Engineer: A valine sits midway along the target strand that this nanobody pairs with. The target is an SMP-30/Gluconolaconase/LRE-like region-containing protein.

Its sequence: MEAAPGGTPRRVAALPTDGLPNGLALDPAGSTLYVADSSKSTVWAVPASGGKATAWLTDPALSPDPSVPFGANGLRFHRGAVWVSNSAQGTLLRIPVTATGARAGSTP

The starting nanobody: QVQLQESGGGLVQAGGSLRLSCAASGSSSIVLLTGWYRQAPGKQRELLASITSDGNIFYADSVKDRFTISRDNAKNTVYLQINSLKPEDTAVYYCNSIELDSEGEIYVYWGQGTQVTVSS

This is the structural model for those sequences.
Amino acid sequence: MEAAPGGTPRRVAALPTDGLPNGLALDPAGSTLYVADSSKSTVWAVPASGGKATAWLTDPALSPDPSVPFGANGLRFHRGAVWVSNSAQGTLLRIPVTATGARAGSTP
Amino acid sequence: QVQLQESGGGLVQAGGSLRLSCAASGSSSIVLLTGWYRQAPGKQRELLASITSDGNIFYADSVKDRFTISRDNAKNTVYLQINSLKPEDTAVYYCNSIELDSEGEIYVYWGQGTQVTVSS
């Protein structure tokens, strides 16, 4: 639960210190920010008004390639899904999303 | 530590406009999202608009044709232009930001708020 406006800054999440966020997408309702963390093969879900961030998806297809410094590096909402590109692996994931923003299931 | 300060509120006649500013200071943090909210007395705080670090923008339906969010990265400031104001827009307006620090921690900061009062 986010603190009252104007209060002391509140820590609500911690990404691993070696995470590198490359892509961002805001859900259509503006309530959740999805953050691609290519070094951890993870898309984080961060509540826009505050609250605990969660590892929304962790998948090897998001991993960096050892020969390229980036993994997952693009993130967009499109046609009811979050799309995550990983140019290092040449992959594109489609992750369907329910109307409430929950992951409906992931498919490569 | 990031400090957020809203400014630009005040008293305005119906039909008028104001430009609210959300200035951030004090950190090497990466701003992931800046949002504008308002809260009228006795009502829940509502999200009005937000902008991501890569320029994606959200507007609530109630304001999408009258309010415009923008960012000036050189000044580390996010603006909300609020046009065609109505008495029902009277509220305290707050900004927040979601930020990533150099240690990988995510913080949410809120400003103190700026009062907007719209007279009929």

How do they meet?

Analyst: All structures and changes in binding here are predictions, not measurements. Numbering runs sequentially along each chain, without an antibody scheme. The binder's CDR3 residues G104, I106 and V108 form backbone hydrogen bonds with target R10, A13, L15 and that valine, V12. CDR1, CDR2 and the framework also make contact.

Engineer: As a first step, does N56W/I106W give stronger binding than the start?

Analyst: No, predicted binding weakens. Binder N56 only grazes target L24 and R76, while I106 rests against V12, A13, L15 and V46. The mutant has no reliable pose, so neither mutation can be singled out. The start remains the baseline.

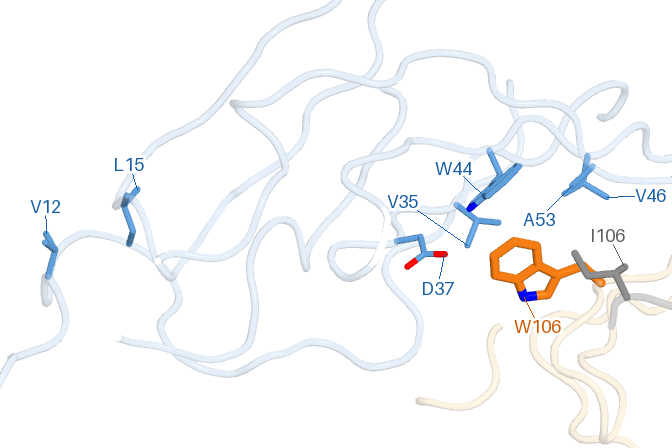
I106W, with the old side chain in gray, the new in orange, and target residues including V12, L15 and V46 in blue. Here and below, any dashes link polar atoms that lie close in one sampled model; the description keeps to bonds found in a majority of the models.

Engineer: Is binding impaired by I106L?

Analyst: Yes, it is predicted to be, so I106 stays. Leucine has the same size but branches farther from the backbone, which suggests that shape matters against target V12, L15 and V46. Its own placement is too uncertain to confirm that.

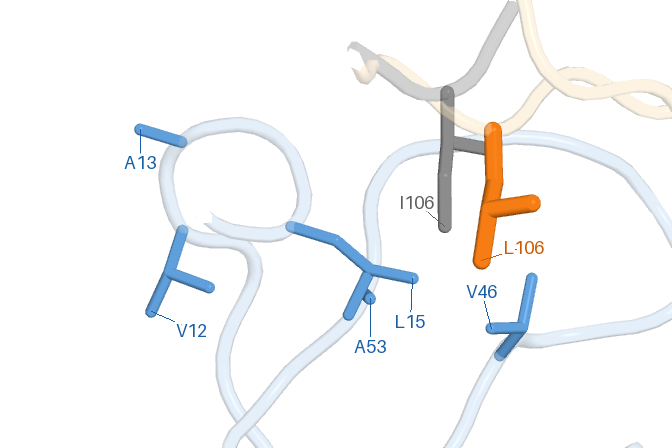
I106L beside target V12, L15 and V46.

Engineer: What's S53E/Y109K likely to do to binding?

Analyst: Likely diminish it, by prediction, and the pair is dropped. Binder S53 skims target L24, and Y109 lies against P9. Both mutations put charge near nonpolar residues, but without a dependable pose the cause stays open.

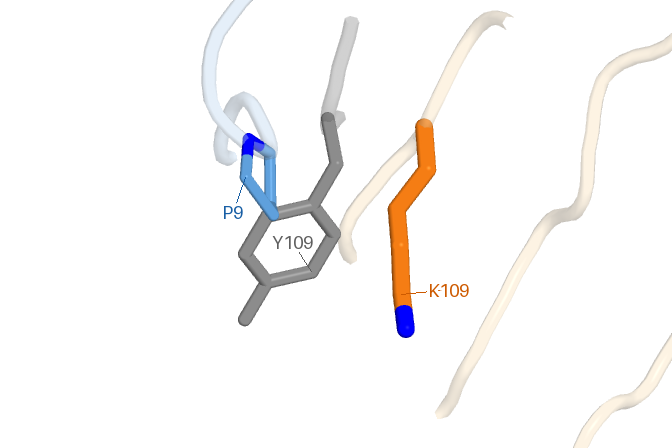
Y109K beside target P9.

Engineer: Any binding penalty from E105L?

Analyst: None is predicted, and no bonus either, so the baseline stands. This CDR3 position loses its salt bridge to target R11 but still touches R11 and A14. The charge pair appears dispensable.

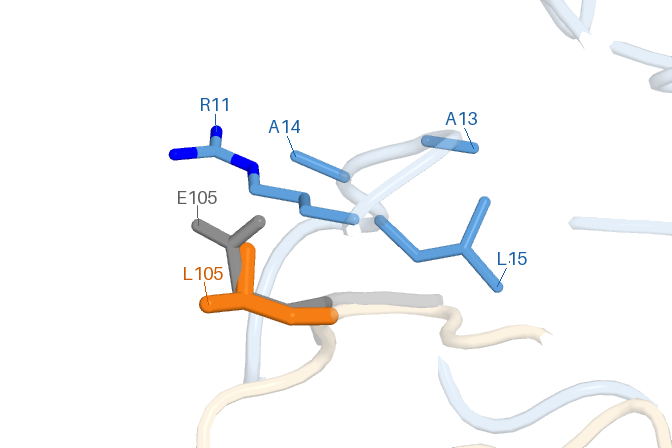
E105L near target R11 and A14.

Engineer: Does I98Y strengthen binding over the baseline?

Analyst: Yes, stronger binding is predicted, and Y98 is carried forward. In CDR3, isoleucine meets target V46 and A48. Tyrosine meets target V12, L33 and A48 and hydrogen-bonds to the A48 backbone, so a ring with a polar tip plausibly suits this nonpolar patch. The pose also shifts, with contacts gained and lost elsewhere, including the loss of binder N96's bond to A48.

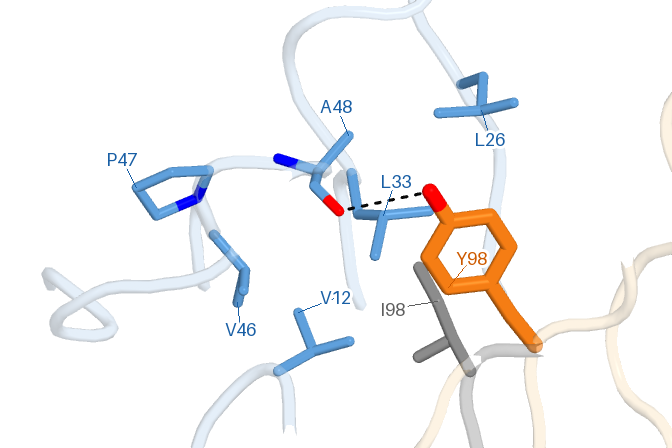
I98Y among target V12, L33, V46 and A48.

Engineer: Does L100V impair binding?

Analyst: No, predicted binding is preserved, though the baseline keeps L100. The shorter valine in CDR3 loses leucine's contact with target P21, while binder Q1 picks up P9. That P21 contact seems nonessential here.

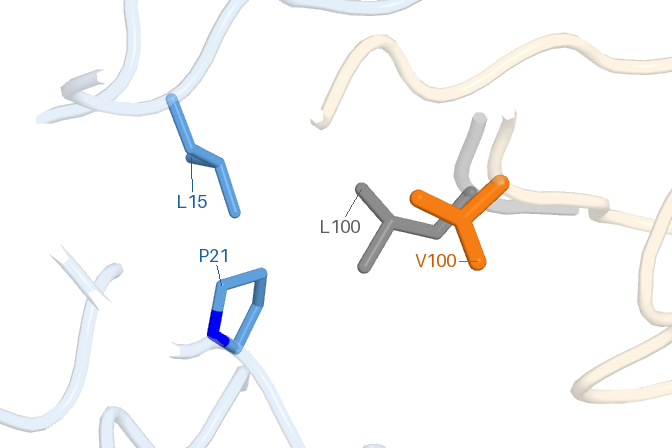
L100V near target L15 and P21.

Engineer: What should I expect from T52W?

Analyst: Likely no change in computed binding, so T52 stays. The CDR2 threonine only brushes target L24, whereas tryptophan hydrogen-bonds to its backbone. Binder Y98 also reaches L24, but binder L33 loses target A25, so the changes may cancel.

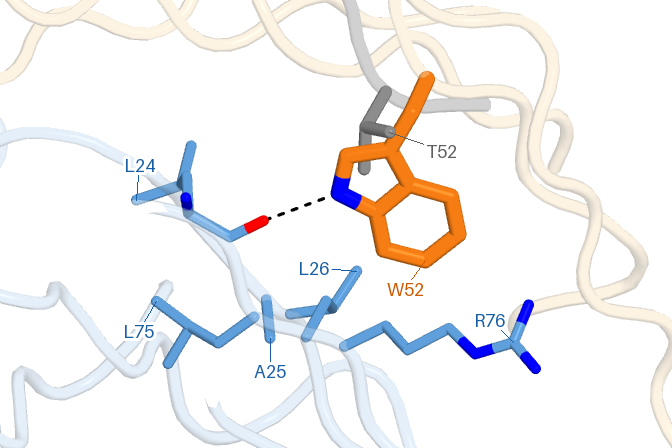
T52W beside target L24, A25 and L26.

Engineer: Any penalty from L32R?

Analyst: None; it's a predicted bonus, and R32 joins the baseline. Leucine at this CDR1 position leans on target L24. Arginine keeps that contact and adds hydrogen bonds to N22, including its backbone. Its long stem and polar tip probably let it serve both neighbours.

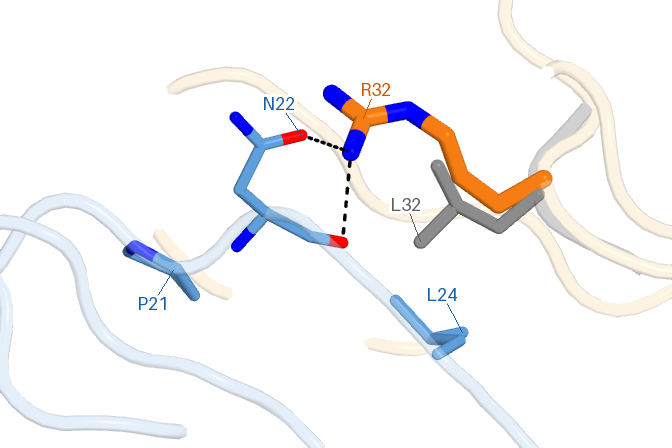
L32R near target P21, N22 and L24.

Engineer: Does R32S/V108F bring stronger binding?

Analyst: No, modelled binding weakens, and neither is kept. Serine loses the bonds to target N22 and scarcely reaches L24. F108 retains valine's contacts with R10 and V12, while framework L47 loses target L26 and G30. Losing arginine is a plausible cause, but this step doesn't isolate it.

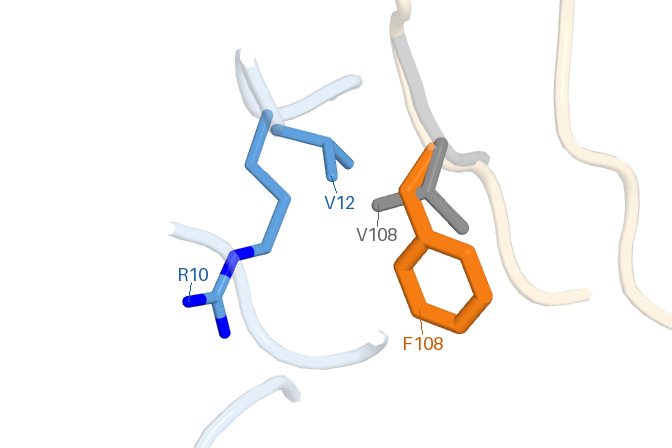
V108F beside target R10 and V12.

Engineer: Is binding hurt by T52G?

Analyst: No, it holds in the prediction, and the baseline is unchanged. Glycine gives up the faint touch on target L24, while binder N56 gains a hydrogen bond to the L75 backbone. With both glycine and tryptophan tolerated, position 52 seems to matter little.

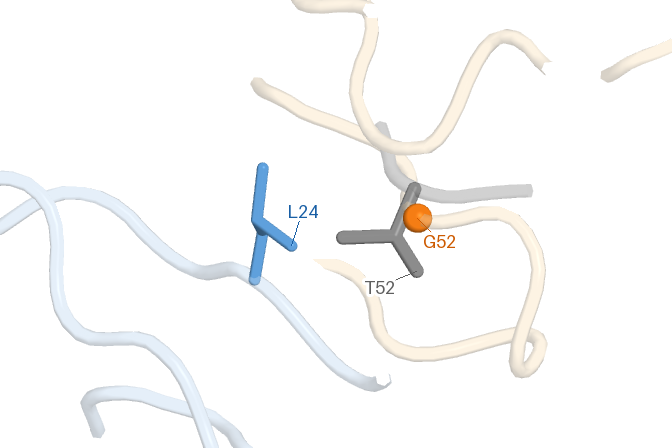
T52G near target L24.

Engineer: What's I106M/Y109M likely to do?

Analyst: Likely nothing to predicted binding, so neither is adopted. M106 keeps the backbone bonds and still touches target V12 and L33, though it loses L15, which binder L100 picks up. M109 covers target T8 as well as P9. Flexible methionine may adapt at 106 where leucine cannot, although the baseline has changed since that step.

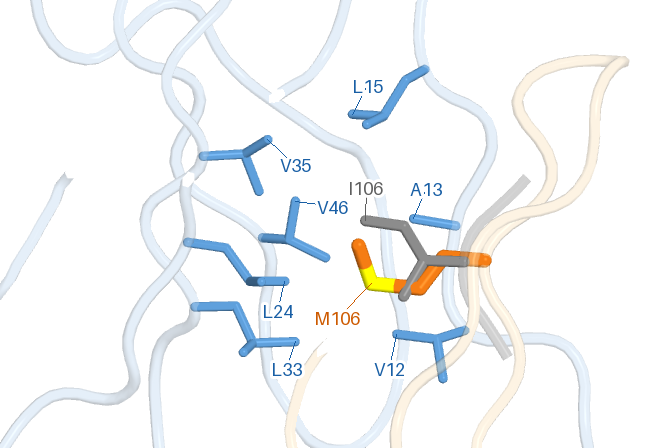
I106M among target V12, L15 and L33.

Engineer: Is there a binding cost to F58E/E105L?

Analyst: None; a gain is predicted, and both enter the baseline. In CDR2, F58 lies on target P28, whereas E58 contacts H78 and hydrogen-bonds to it. L105 keeps target A14 but loses R11. Since E105L alone is neutral on an earlier baseline, F58E is the likelier source, perhaps because its carboxylate finds a polar partner.

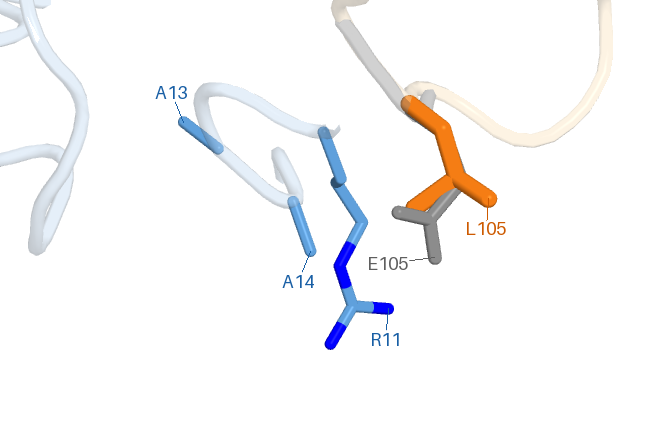
E105L beside target R11, A13 and A14.

Engineer: Does I106E/V108Q improve on that baseline?

Analyst: No, predicted binding weakens sharply, and the pair is discarded. Both positions keep their backbone bonds and touch target V12, and Q108 even adds a hydrogen bond to the A48 backbone, but E106 loses L15. Taking charged or polar groups out of water to face this nonpolar surface is probably costly, though each mutation's share is unknown.

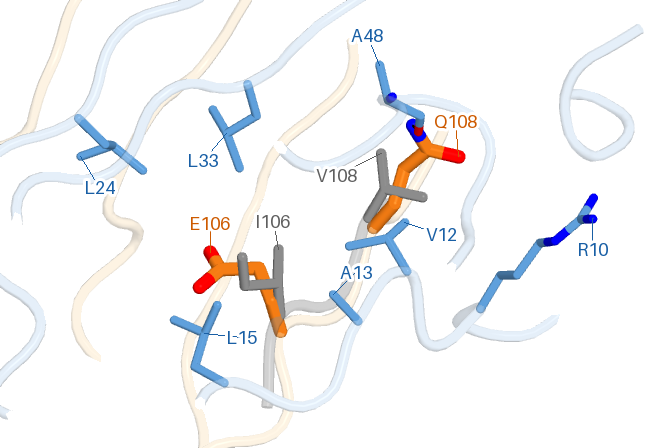
I106E/V108Q near target R10, V12, L15 and A48.

Engineer: Is binding impaired by N56I/Y109E?

Analyst: No, it's expected to be preserved, and the baseline stays. I56 touches target R76 as asparagine does, and E109 touches P9 as tyrosine does. Neither contact seems to demand one particular chemistry.

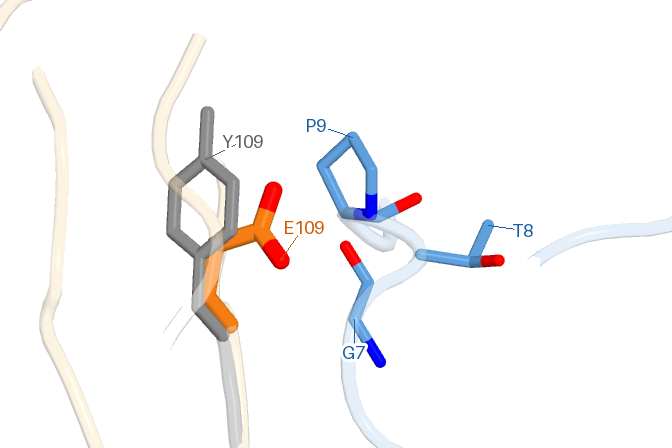
Y109E beside target G7, T8 and P9.

Engineer: What's the likely effect of L100I/Y109W?

Analyst: Enhanced binding is predicted, and both are carried forward. I100 still meets target P21, and W109 still meets P9. Elsewhere, binder I106 gains target V46 and N56 loses R76. A broad indole ring may cover proline well, but the contacts don't clearly explain the gain or assign it to either mutation.

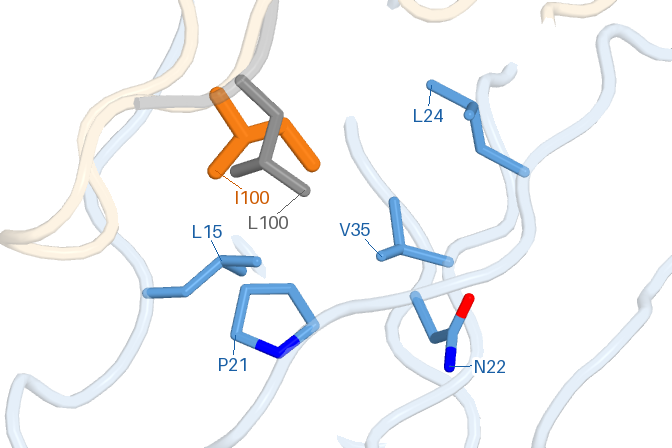
L100I near target L15, P21 and L24.

Engineer: Any penalty from I106W/V108D?

Analyst: Yes, a large predicted penalty, so the baseline holds. The backbone bonds survive, but W106 trades side-chain contact with target V12 and V46 for L24 and V35, and D108 sets a charge against V12. Binder E58 also loses its bond to H78, and Y98 loses target L26. Bulk, misplaced charge or both could be responsible.

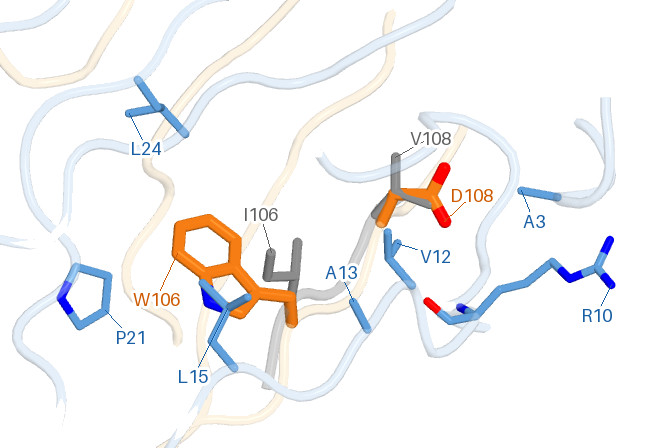
I106W/V108D among target R10, V12, L15 and L24.

Engineer: Does R32I make binding stronger?

Analyst: No, computed binding weakens, and R32 stays. Arginine here hydrogen-bonds to the backbone of target P21 and N22 and rests on L24, while isoleucine makes no lasting contact. Binder V31 and I100 reach L24 instead, apparently without making up the loss. This single mutation supports the value of arginine's reach and hydrogen bonding.

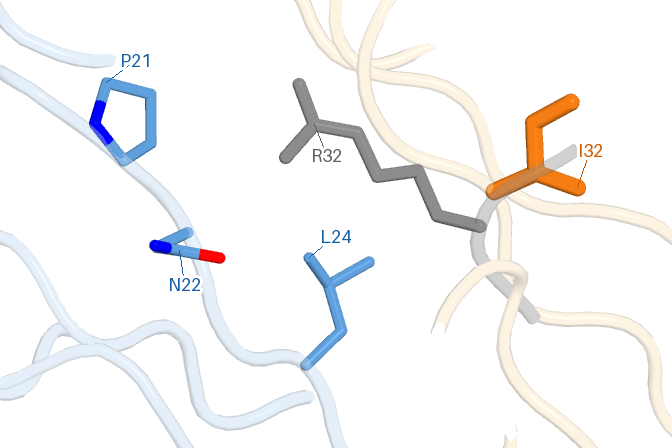
R32I beside target P21, N22 and L24.

Engineer: Which design comes out best overall?

Analyst: The one carrying L32R/F58E/I98Y/L100I/E105L/Y109W. It is predicted to bind far better than the start, and its interface is modelled with confidence.

Its sequence: QVQLQESGGGLVQAGGSLRLSCAASGSSSIVRLTGWYRQAPGKQRELLASITSDGNIEYADSVKDRFTISRDNAKNTVYLQINSLKPEDTAVYYCNSYEIDSEGLIYVWWGQGTQVTVSS

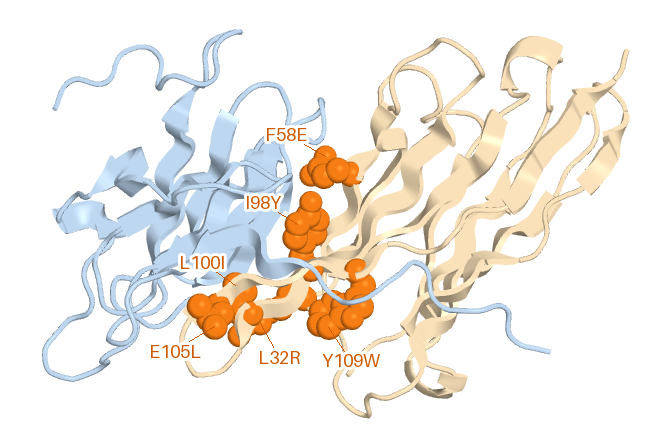
The whole final complex, with the target in pale blue, the binder in pale orange and side chains that differ from the start as orange spheres.

Engineer: So what does this target want from a binder?

Analyst: The predictions favor a CDR3 that pairs its backbone with target R10, V12, A13 and L15, with nonpolar side chains such as I106 and V108 over V12. They also favor side chains that combine packing with a hydrogen bond: tyrosine at 98 reaching the target A48 backbone, arginine at 32 reaching P21 and N22, and probably glutamate at 58, which meets H78 and forms a salt bridge with R76 in the final model. I100 and W109, each against a target proline, are favored as a pair. Binder positions 52 and 105 look tolerant.

The predictions argue against replacing R32 with a shorter side chain, and against leucine at 106. Both pairs containing tryptophan at 106 also fare poorly. The largest predicted losses come from changing 106 and 108 together in ways that put charge beside target V12, even with the backbone pairing intact.